# Side-chain substitutions in a minibinder against fructose-2,6-bisphosphatase

The target is a fructose-2,6-bisphosphatase from the Rhizobium/Agrobacterium group. Its site combines a helical face, running from Asp133 to Ala140, with a short strand from Cys78 to Thr80 and neighbouring loops.

Target sequence: MKTLYVVTHPQSIHHVEDRVGGWYDTGLTDLGRRQADAIAARIAELCAGKTPSLVSSDLLRCSETAEIIGRSLGLKPCLTPGLREMSYGVAEGKPQAWLDSRRLPVPDEGSLDDTGGIDGAETRREMGTRIYDAMDALQADPPDTLVMVTHGFALTFIIAWWIGMPIDCLGRVSFPVPSGSITHLAENTQWKSRAVVTLGERDHLIAIP

Starting minibinder, 76 residues: MEFTPFERKVFEDLKKQLPDLSEEDFEDMIEEYHAYFGPGGEFTVKVIKKRDGSLAFKITRDDGEIVVPRRKRKNQ

Predicted starting complex, target first:
Amino acid sequence: MKTLYVVTHPQSIHHVEDRVGGWYDTGLTDLGRRQADAIAARIAELCAGKTPSLVSSDLLRCSETAEIIGRSLGLKPCLTPGLREMSYGVAEGKPQAWLDSRRLPVPDEGSLDDTGGIDGAETRREMGTRIYDAMDALQADPPDTLVMVTHGFALTFIIAWWIGMPIDCLGRVSFPVPSGSITHLAENTQWKSRAVVTLGERDHLIAIP
Amino acid sequence: MEFTPFERKVFEDLKKQLPDLSEEDFEDMIEEYHAYFGPGGEFTVKVIKKRDGSLAFKITRDDGEIVVPRRKRKNQ
Repeated sequence: MKTLYVVTHPQSIHHVEDRVGGWYDTGLTDLGRRQADAIAARIAELCAGKTPSLVSSDLLRCSETAEIIGRSLGLKPCLTPGLREMSYGVAEGKPQAWLDSRRLPVPDEGSLDDTGGIDGAETRREMGTRIYDAMDALQADPPDTLVMVTHGFALTFIIAWWIGMPIDCLGRVSFPVPSGSITHLAENTQWKSRAVVTLGERDHLIAIP
Repeated sequence: MEFTPFERKVFEDLKKQLPDLSEEDFEDMIEEYHAYFGPGGEFTVKVIKKRDGSLAFKITRDDGEIVVPRRKRKNQ
């Protein structure tokens, strides 16, 4: 794919309830829906004159965002579990304080194979492998322009995949972005370089009350 | 595992793309399909070469898709 717009979902219910997310499946707040409308308008502007494909995490906070974007683009989103956020296993849906009291320290070498002592949680290796598999499947029949709706931590591994990082390097990588952001990735076919053109653009959300 | 007539057709078509595809490979894939989508429905499958050279199956429906890595047999 030559152009990739990665959207992180906007405000969701579990965030305002201060509950652990991961695969805990809540939708957008009312504010989150207004933010998704602004995201959809910005995506339509960025995709003007293009024929994009639209894919999304199947978690409700992403699928609701992708549906709003899809209405603006005249597209039905393709949903996949491959683009989900990191699983937090048994911590999912618990109060954040519950997780904070139980999580073990990160090892000195980083967190590649660390679960924080949380049963059923993904490691960075496991999540990175899942994200890389999803991205490889998309690259096997790549659209010229792809719009993706996903999660904050999933974006880190999408960028890592984009720039060719080995799985073994994922223990320390981070590309933090605000919720509702748009990241623009582009390939120069002459030089074969894979650029991060913008990271975490949020200007489309400034006017949202 | 018994495959429906539709699933059998998918297996035979996929075997044209991947002649060494075993029924075990396909059974693993169908179990993941059922776990995610439930039994029934119609789908397509494409063989994907991952960046590490290993294979996976991309299963696509009108309402979504999943990727199922091909299980490697290490002991022969």

All structures and binding effects described here are computed, and none is an experimental measurement. Each variant is compared with its parent, the best design up to that point.

## Leucine in place of Ile48

With leucine in place of Ile48, the binder ranks far lower. Isoleucine, on the binder's first strand, rests against the target's Ala137 and Ala140, whereas the variant has no reliable placement. Since the two residues are isomers, shape probably matters here as well as hydrophobicity.

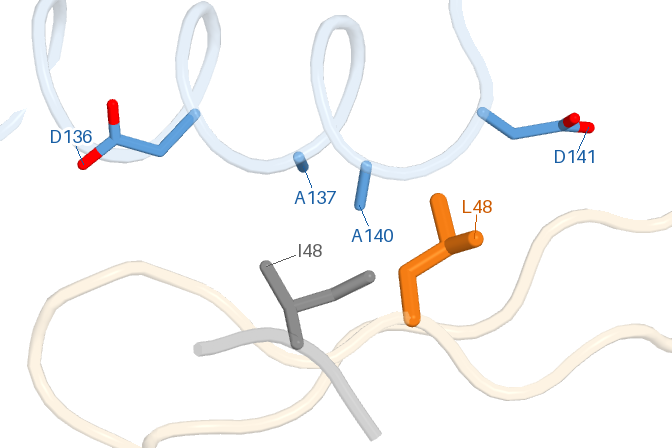
Leucine (orange) in place of Ile48 (gray), with target residues Asp136, Ala137, Ala140 and Asp141 in blue. Only one of the repeated predictions is pictured each time, with dashes for its possible hydrogen bonds; only those that persist from model to model count as bonds in the text.

## Arginine in place of Tyr36

Arginine in place of Tyr36 is predicted to be strongly deleterious. From the second helix, tyrosine hydrogen-bonds to the target's Asp58 and lies against Pro81. Arginine could in principle pair with the aspartate, but no dependable complex emerges, suggesting that the rigid ring matters.

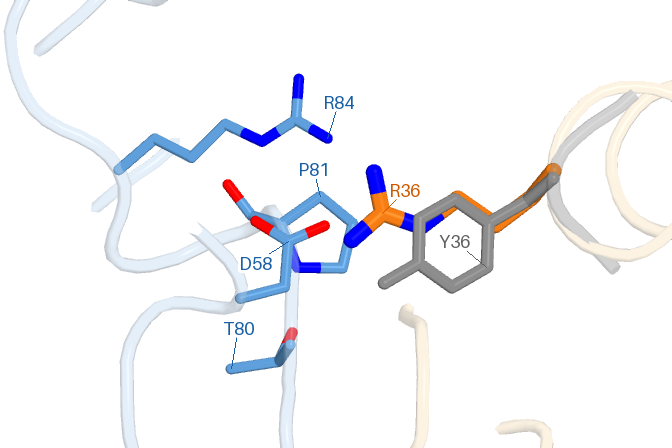
Arginine in place of Tyr36, overlaid on the parent's pose, near target Asp58, Pro81 and Arg84.

## Valine in place of Ile66

Valine in place of Ile66 underperforms severely in silico. This third-strand isoleucine also contacts the target's Pro81. Valine, one carbon shorter, leaves the binding mode uncertain, perhaps because it covers the proline less well.

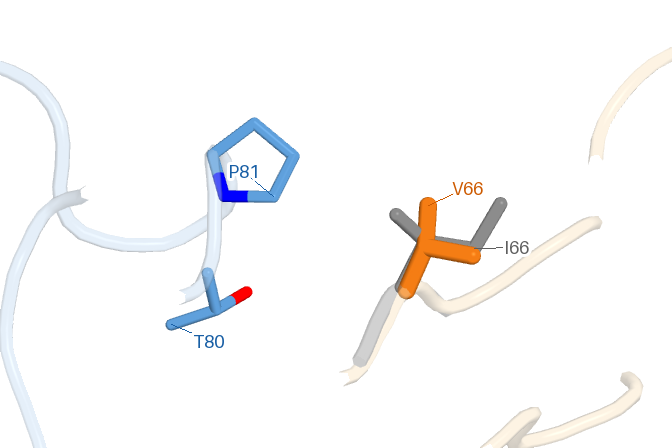
Valine in place of Ile66, beside target Thr80 and Pro81.

## Methionine in place of Asp63

Predicted binding is greatly reduced by methionine in place of Asp63. This loop aspartate only grazes the target's Lys76 and Leu79, so its contacts do not explain why the variant finds no convincing position.

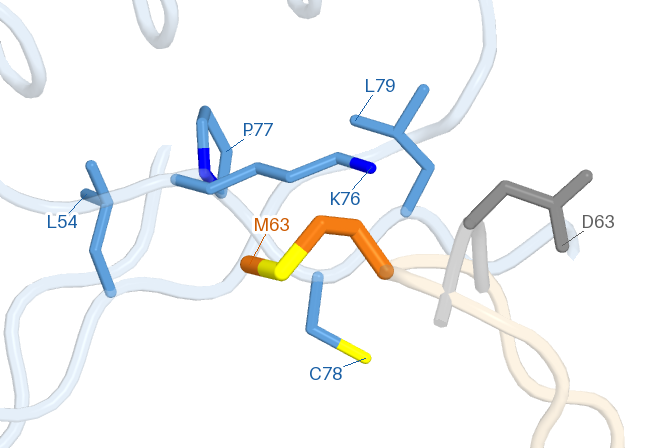
Methionine in place of Asp63, overlaid on the parent's pose, near target Lys76 and Leu79.

## Lysine in place of Ile48

Lysine in place of Ile48 ranks far below the parent. The arrangement that sets isoleucine against the target's Ala137 and Ala140 is no longer predicted reliably. A flexible, charged chain is plausibly a poor partner for these methyl groups, despite the aspartates nearby.

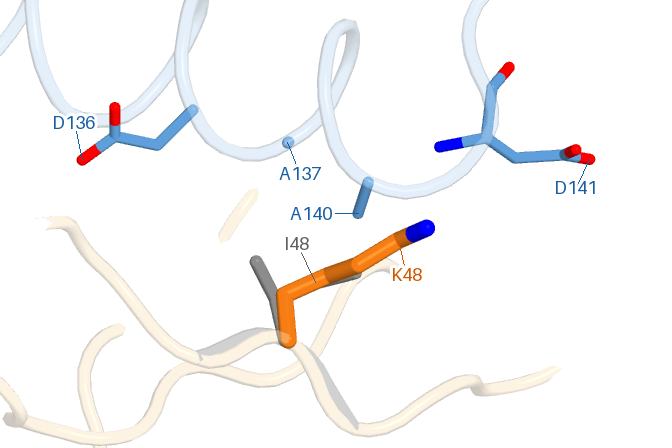
Lysine in place of Ile48, overlaid on the parent's pose, near target Asp136, Ala137, Ala140 and Asp141.

## Tyrosine in place of Lys50

Tyrosine in place of Lys50 sharply reduces predicted binding. The first-strand lysine lies against the target's Asp133 and forms a salt bridge with it. A neutral ring cannot supply that pairing, which may be why the variant has no well-defined pose.

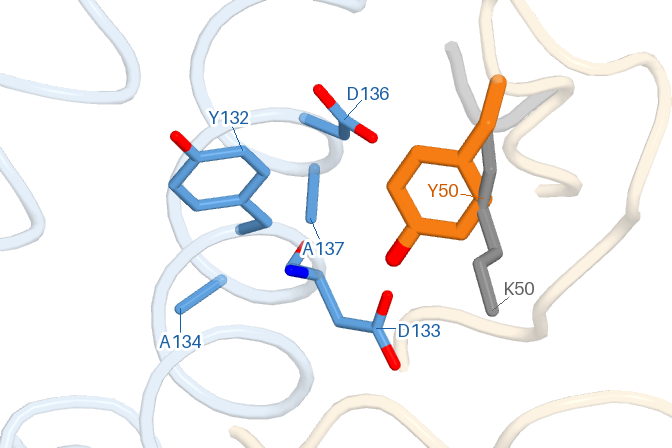
Tyrosine in place of Lys50, overlaid on the parent's pose, near target Tyr132, Asp133 and Asp136.

## Alanine in place of Arg51

The variant with alanine in place of Arg51 ranks much lower. This loop arginine contacts the target's Asp136 and Trp161, and its backbone hydrogen-bonds to Asp136. Alanine retains the backbone yet yields no trustworthy complex, implying a need for the long side chain.

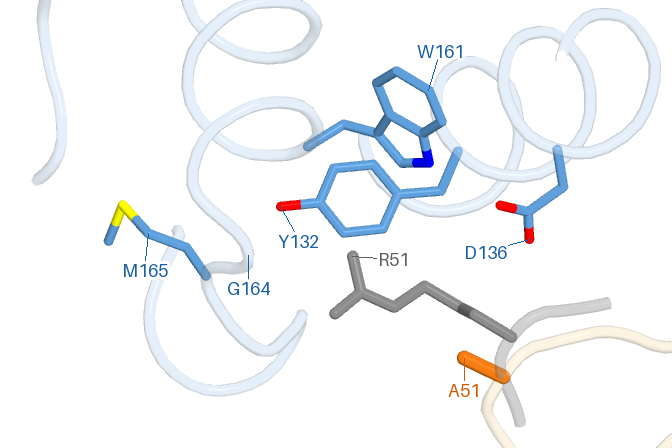
Alanine in place of Arg51, near target Asp136, Trp161 and Gly164.

## Valine in place of Gly64

Valine in place of Gly64 is predicted to be beneficial. Glycine, in the third strand, scarcely reaches the target's Cys78 and Leu79, while valine settles against Leu79. The binder's Asp63 gains contact and a salt bridge with target Lys76, although its Lys58 loses a hydrogen bond to the Ala137 backbone. Valine's nonpolar surface and preference for strands may both help. This variant becomes the parent.

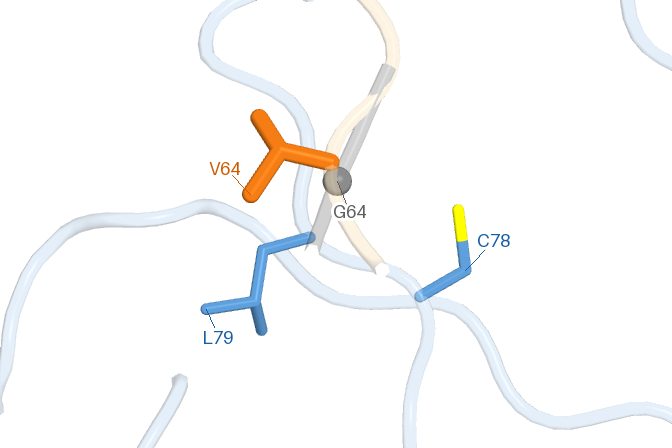
Valine in place of Gly64, beside target Cys78 and Leu79.

## Phenylalanine in place of Asp63

Phenylalanine in place of Asp63 underperforms in silico. In the parent, aspartate pairs with the target's Lys76 and makes a backbone hydrogen bond with Leu79. The variant binds in a different modelled orientation, with the ring against Pro176, Val177, Pro178 and Arg202. A large hydrophobic group seems ill suited to the original location.

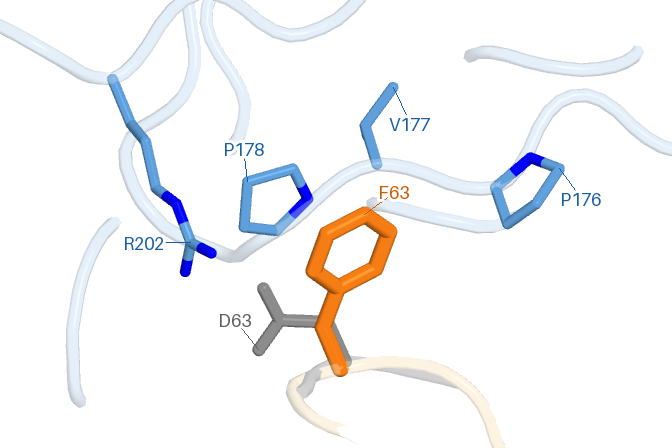
Phenylalanine in place of Asp63, with the parent overlaid on the new pose, near target Pro176, Val177, Pro178 and Arg202.

## Phenylalanine in place of Glu65

Predicted binding is improved with phenylalanine in place of Glu65. This third-strand position keeps its contact with the target's Cys78 and its backbone hydrogen bonds to Leu79 and Thr80, and the ring now also meets Thr80 and Leu138. The binder's Lys58 comes to rest on target Ala137. The largely nonpolar surface between target strand and helix probably suits a ring better than a carboxylate. The substitution joins Val64 in the new parent.

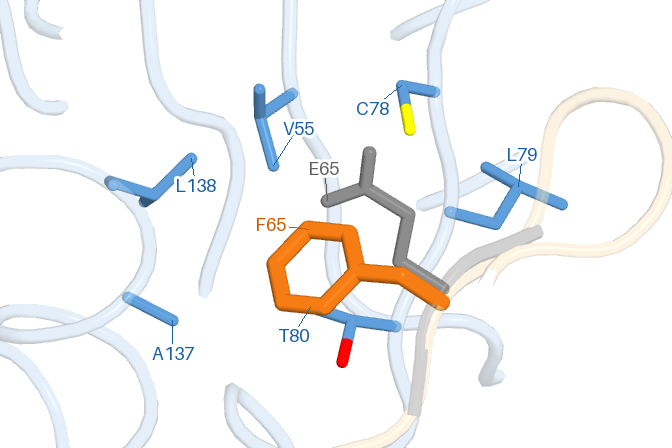
Phenylalanine in place of Glu65, among target Val55, Cys78, Leu79, Thr80 and Leu138.

## Valine in place of Ile48

Valine in place of Ile48 is predicted to be neutral, and the parent is retained. Valine keeps the contacts with the target's Ala137 and Ala140 and adds Asp136. The binder's Val67 gains contact with Ala137, while its Arg51 loses a salt bridge to Asp136. Valine shares isoleucine's β-branching, which may explain why it is tolerated, although leucine and lysine were tested in an earlier parent.

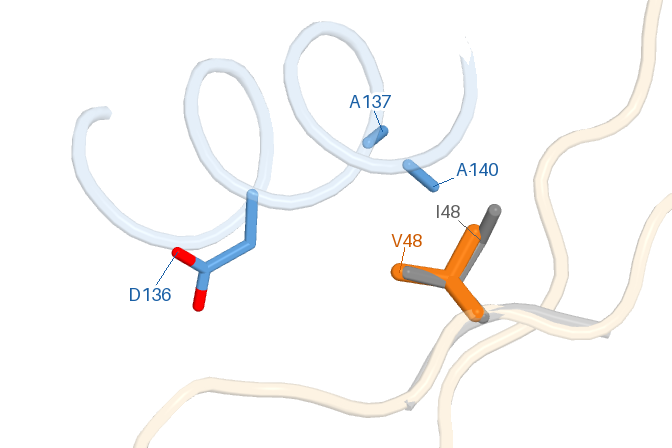
Valine in place of Ile48, beside target Asp136, Ala137 and Ala140.

## Phenylalanine in place of Lys46

With phenylalanine in place of Lys46, the design ranks far lower and cannot be placed with confidence. The first-strand lysine only brushes the target's Ala140 and Asp141. Such faint contacts leave the size of the effect unexplained.

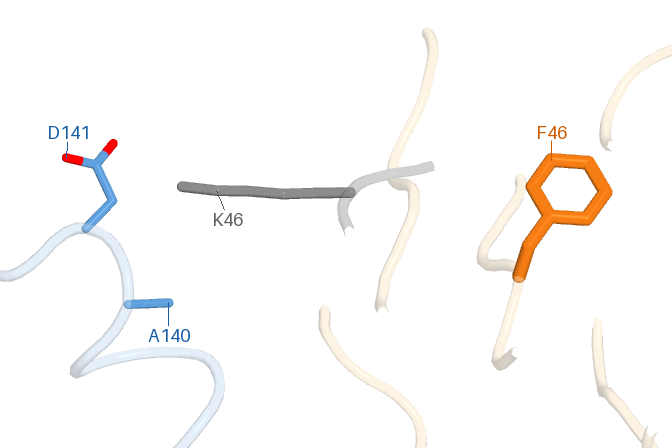
Phenylalanine in place of Lys46, overlaid on the parent's pose, near target Ala140 and Asp141.

## Tryptophan in place of Lys58

Tryptophan in place of Lys58 is predicted to be deleterious. This second-strand position keeps its contact with the target's Ala137 and adds Leu138, while binder Phe65 and Val67 gain contacts with target Val55 and Ala137, respectively. The extra packing does not account for the decline, which may reflect the loss of lysine's charge or flexibility.

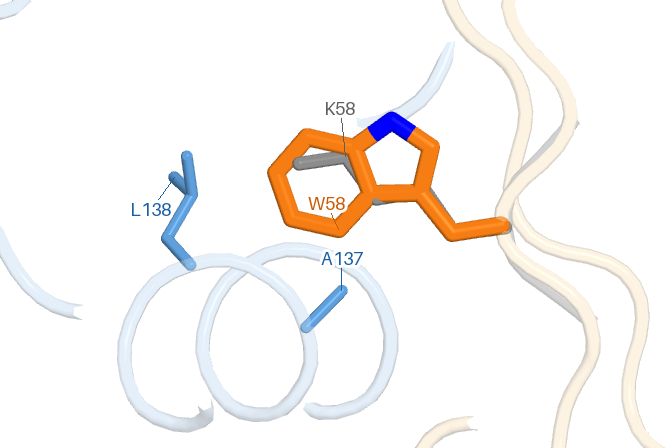
Tryptophan in place of Lys58, beside target Ala137 and Leu138.

## Glutamate in place of Asp63

Predicted binding is essentially unchanged by glutamate in place of Asp63, so aspartate stays. Glutamate keeps the contact with the target's Lys76 and the backbone bond to Leu79, but lacks the salt bridge. Given the methionine and phenylalanine results, this loop seems to prefer an acidic or polar residue without requiring that particular bridge.

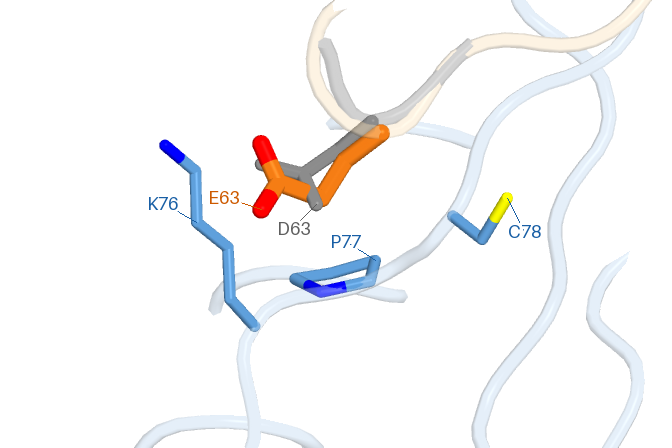
Glutamate in place of Asp63, beside target Lys76, Pro77 and Cys78.

## Glutamate in place of Lys9

Glutamate in place of Lys9 ranks about level with the parent and is not adopted. Neither residue, on the first helix, makes sustained contact with the target. The salt bridge from binder Arg51 to target Asp136 disappears, again with little apparent cost.

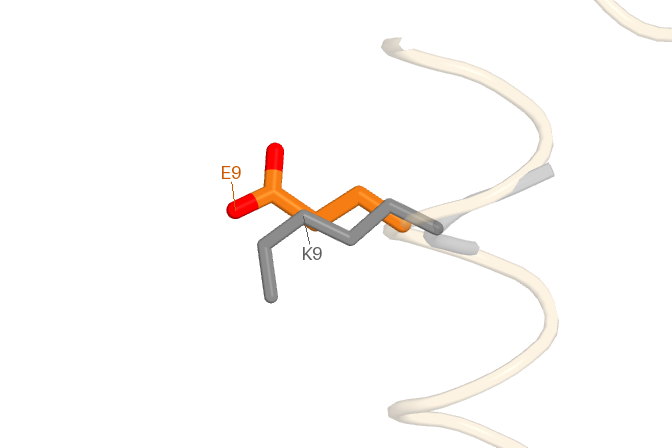
Glutamate in place of Lys9, with no target residue close enough to be drawn.

## Leucine in place of Lys58

Leucine in place of Lys58 underperforms by a wide margin in silico. It hardly reaches the target's Ala137, where lysine rests, and binder Arg51 loses both its packing and its hydrogen bond with target Trp161. As with tryptophan, a hydrophobic residue appears unable to stand in for the long, charged chain.

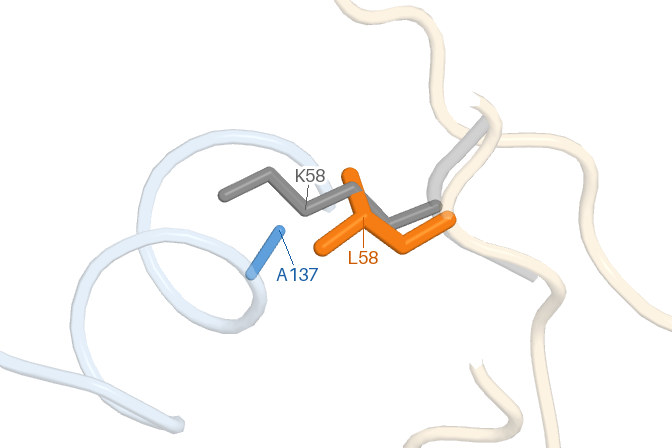
Leucine in place of Lys58, near target Ala137.

## The final design and what the target favors

The best design carries valine in place of Gly64 and phenylalanine in place of Glu65. It ranks far higher than the starting binder, and its interface is predicted with confidence.

Final sequence: MEFTPFERKVFEDLKKQLPDLSEEDFEDMIEEYHAYFGPGGEFTVKVIKKRDGSLAFKITRDDVFIVVPRRKRKNQ

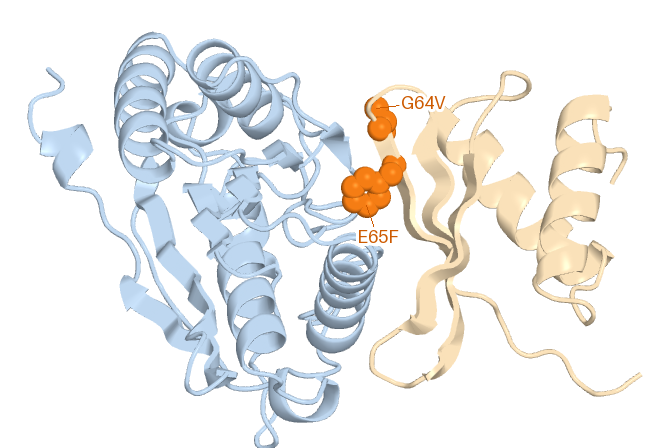
The final complex, with the target in pale blue, the binder in pale orange and the substituted side chains as orange spheres.

Along the target's strand, the predictions favor backbone hydrogen bonding from binder positions 63 and 65, supported by nonpolar side chains: Val64 against Leu79, and Phe65 against Cys78, Thr80 and Leu138. Position 63 is best kept acidic beside target Lys76. Around the target's Pro81, they favor the binder's Ile66 and Tyr36, the latter also hydrogen-bonding to target Asp58.

On the helical face, they favor a β-branched hydrophobic residue at position 48, over the target's Ala137 and Ala140, flanked by long basic side chains. Binder Lys50 pairs with Asp133, Lys58 rests on Ala137, and Arg51 spans Asp136 and Trp161, despite lying near the like-charged target Arg194.

The predictions disfavor shortening the binder's Arg51 or Ile66, exchanging Tyr36 for arginine, and putting leucine or lysine at position 48. They also argue against hydrophobic or aromatic replacements at 46, 50, 58 and 63, even where these add contacts. Added nonpolar surface is predicted to help only at 64 and 65 among the positions tried.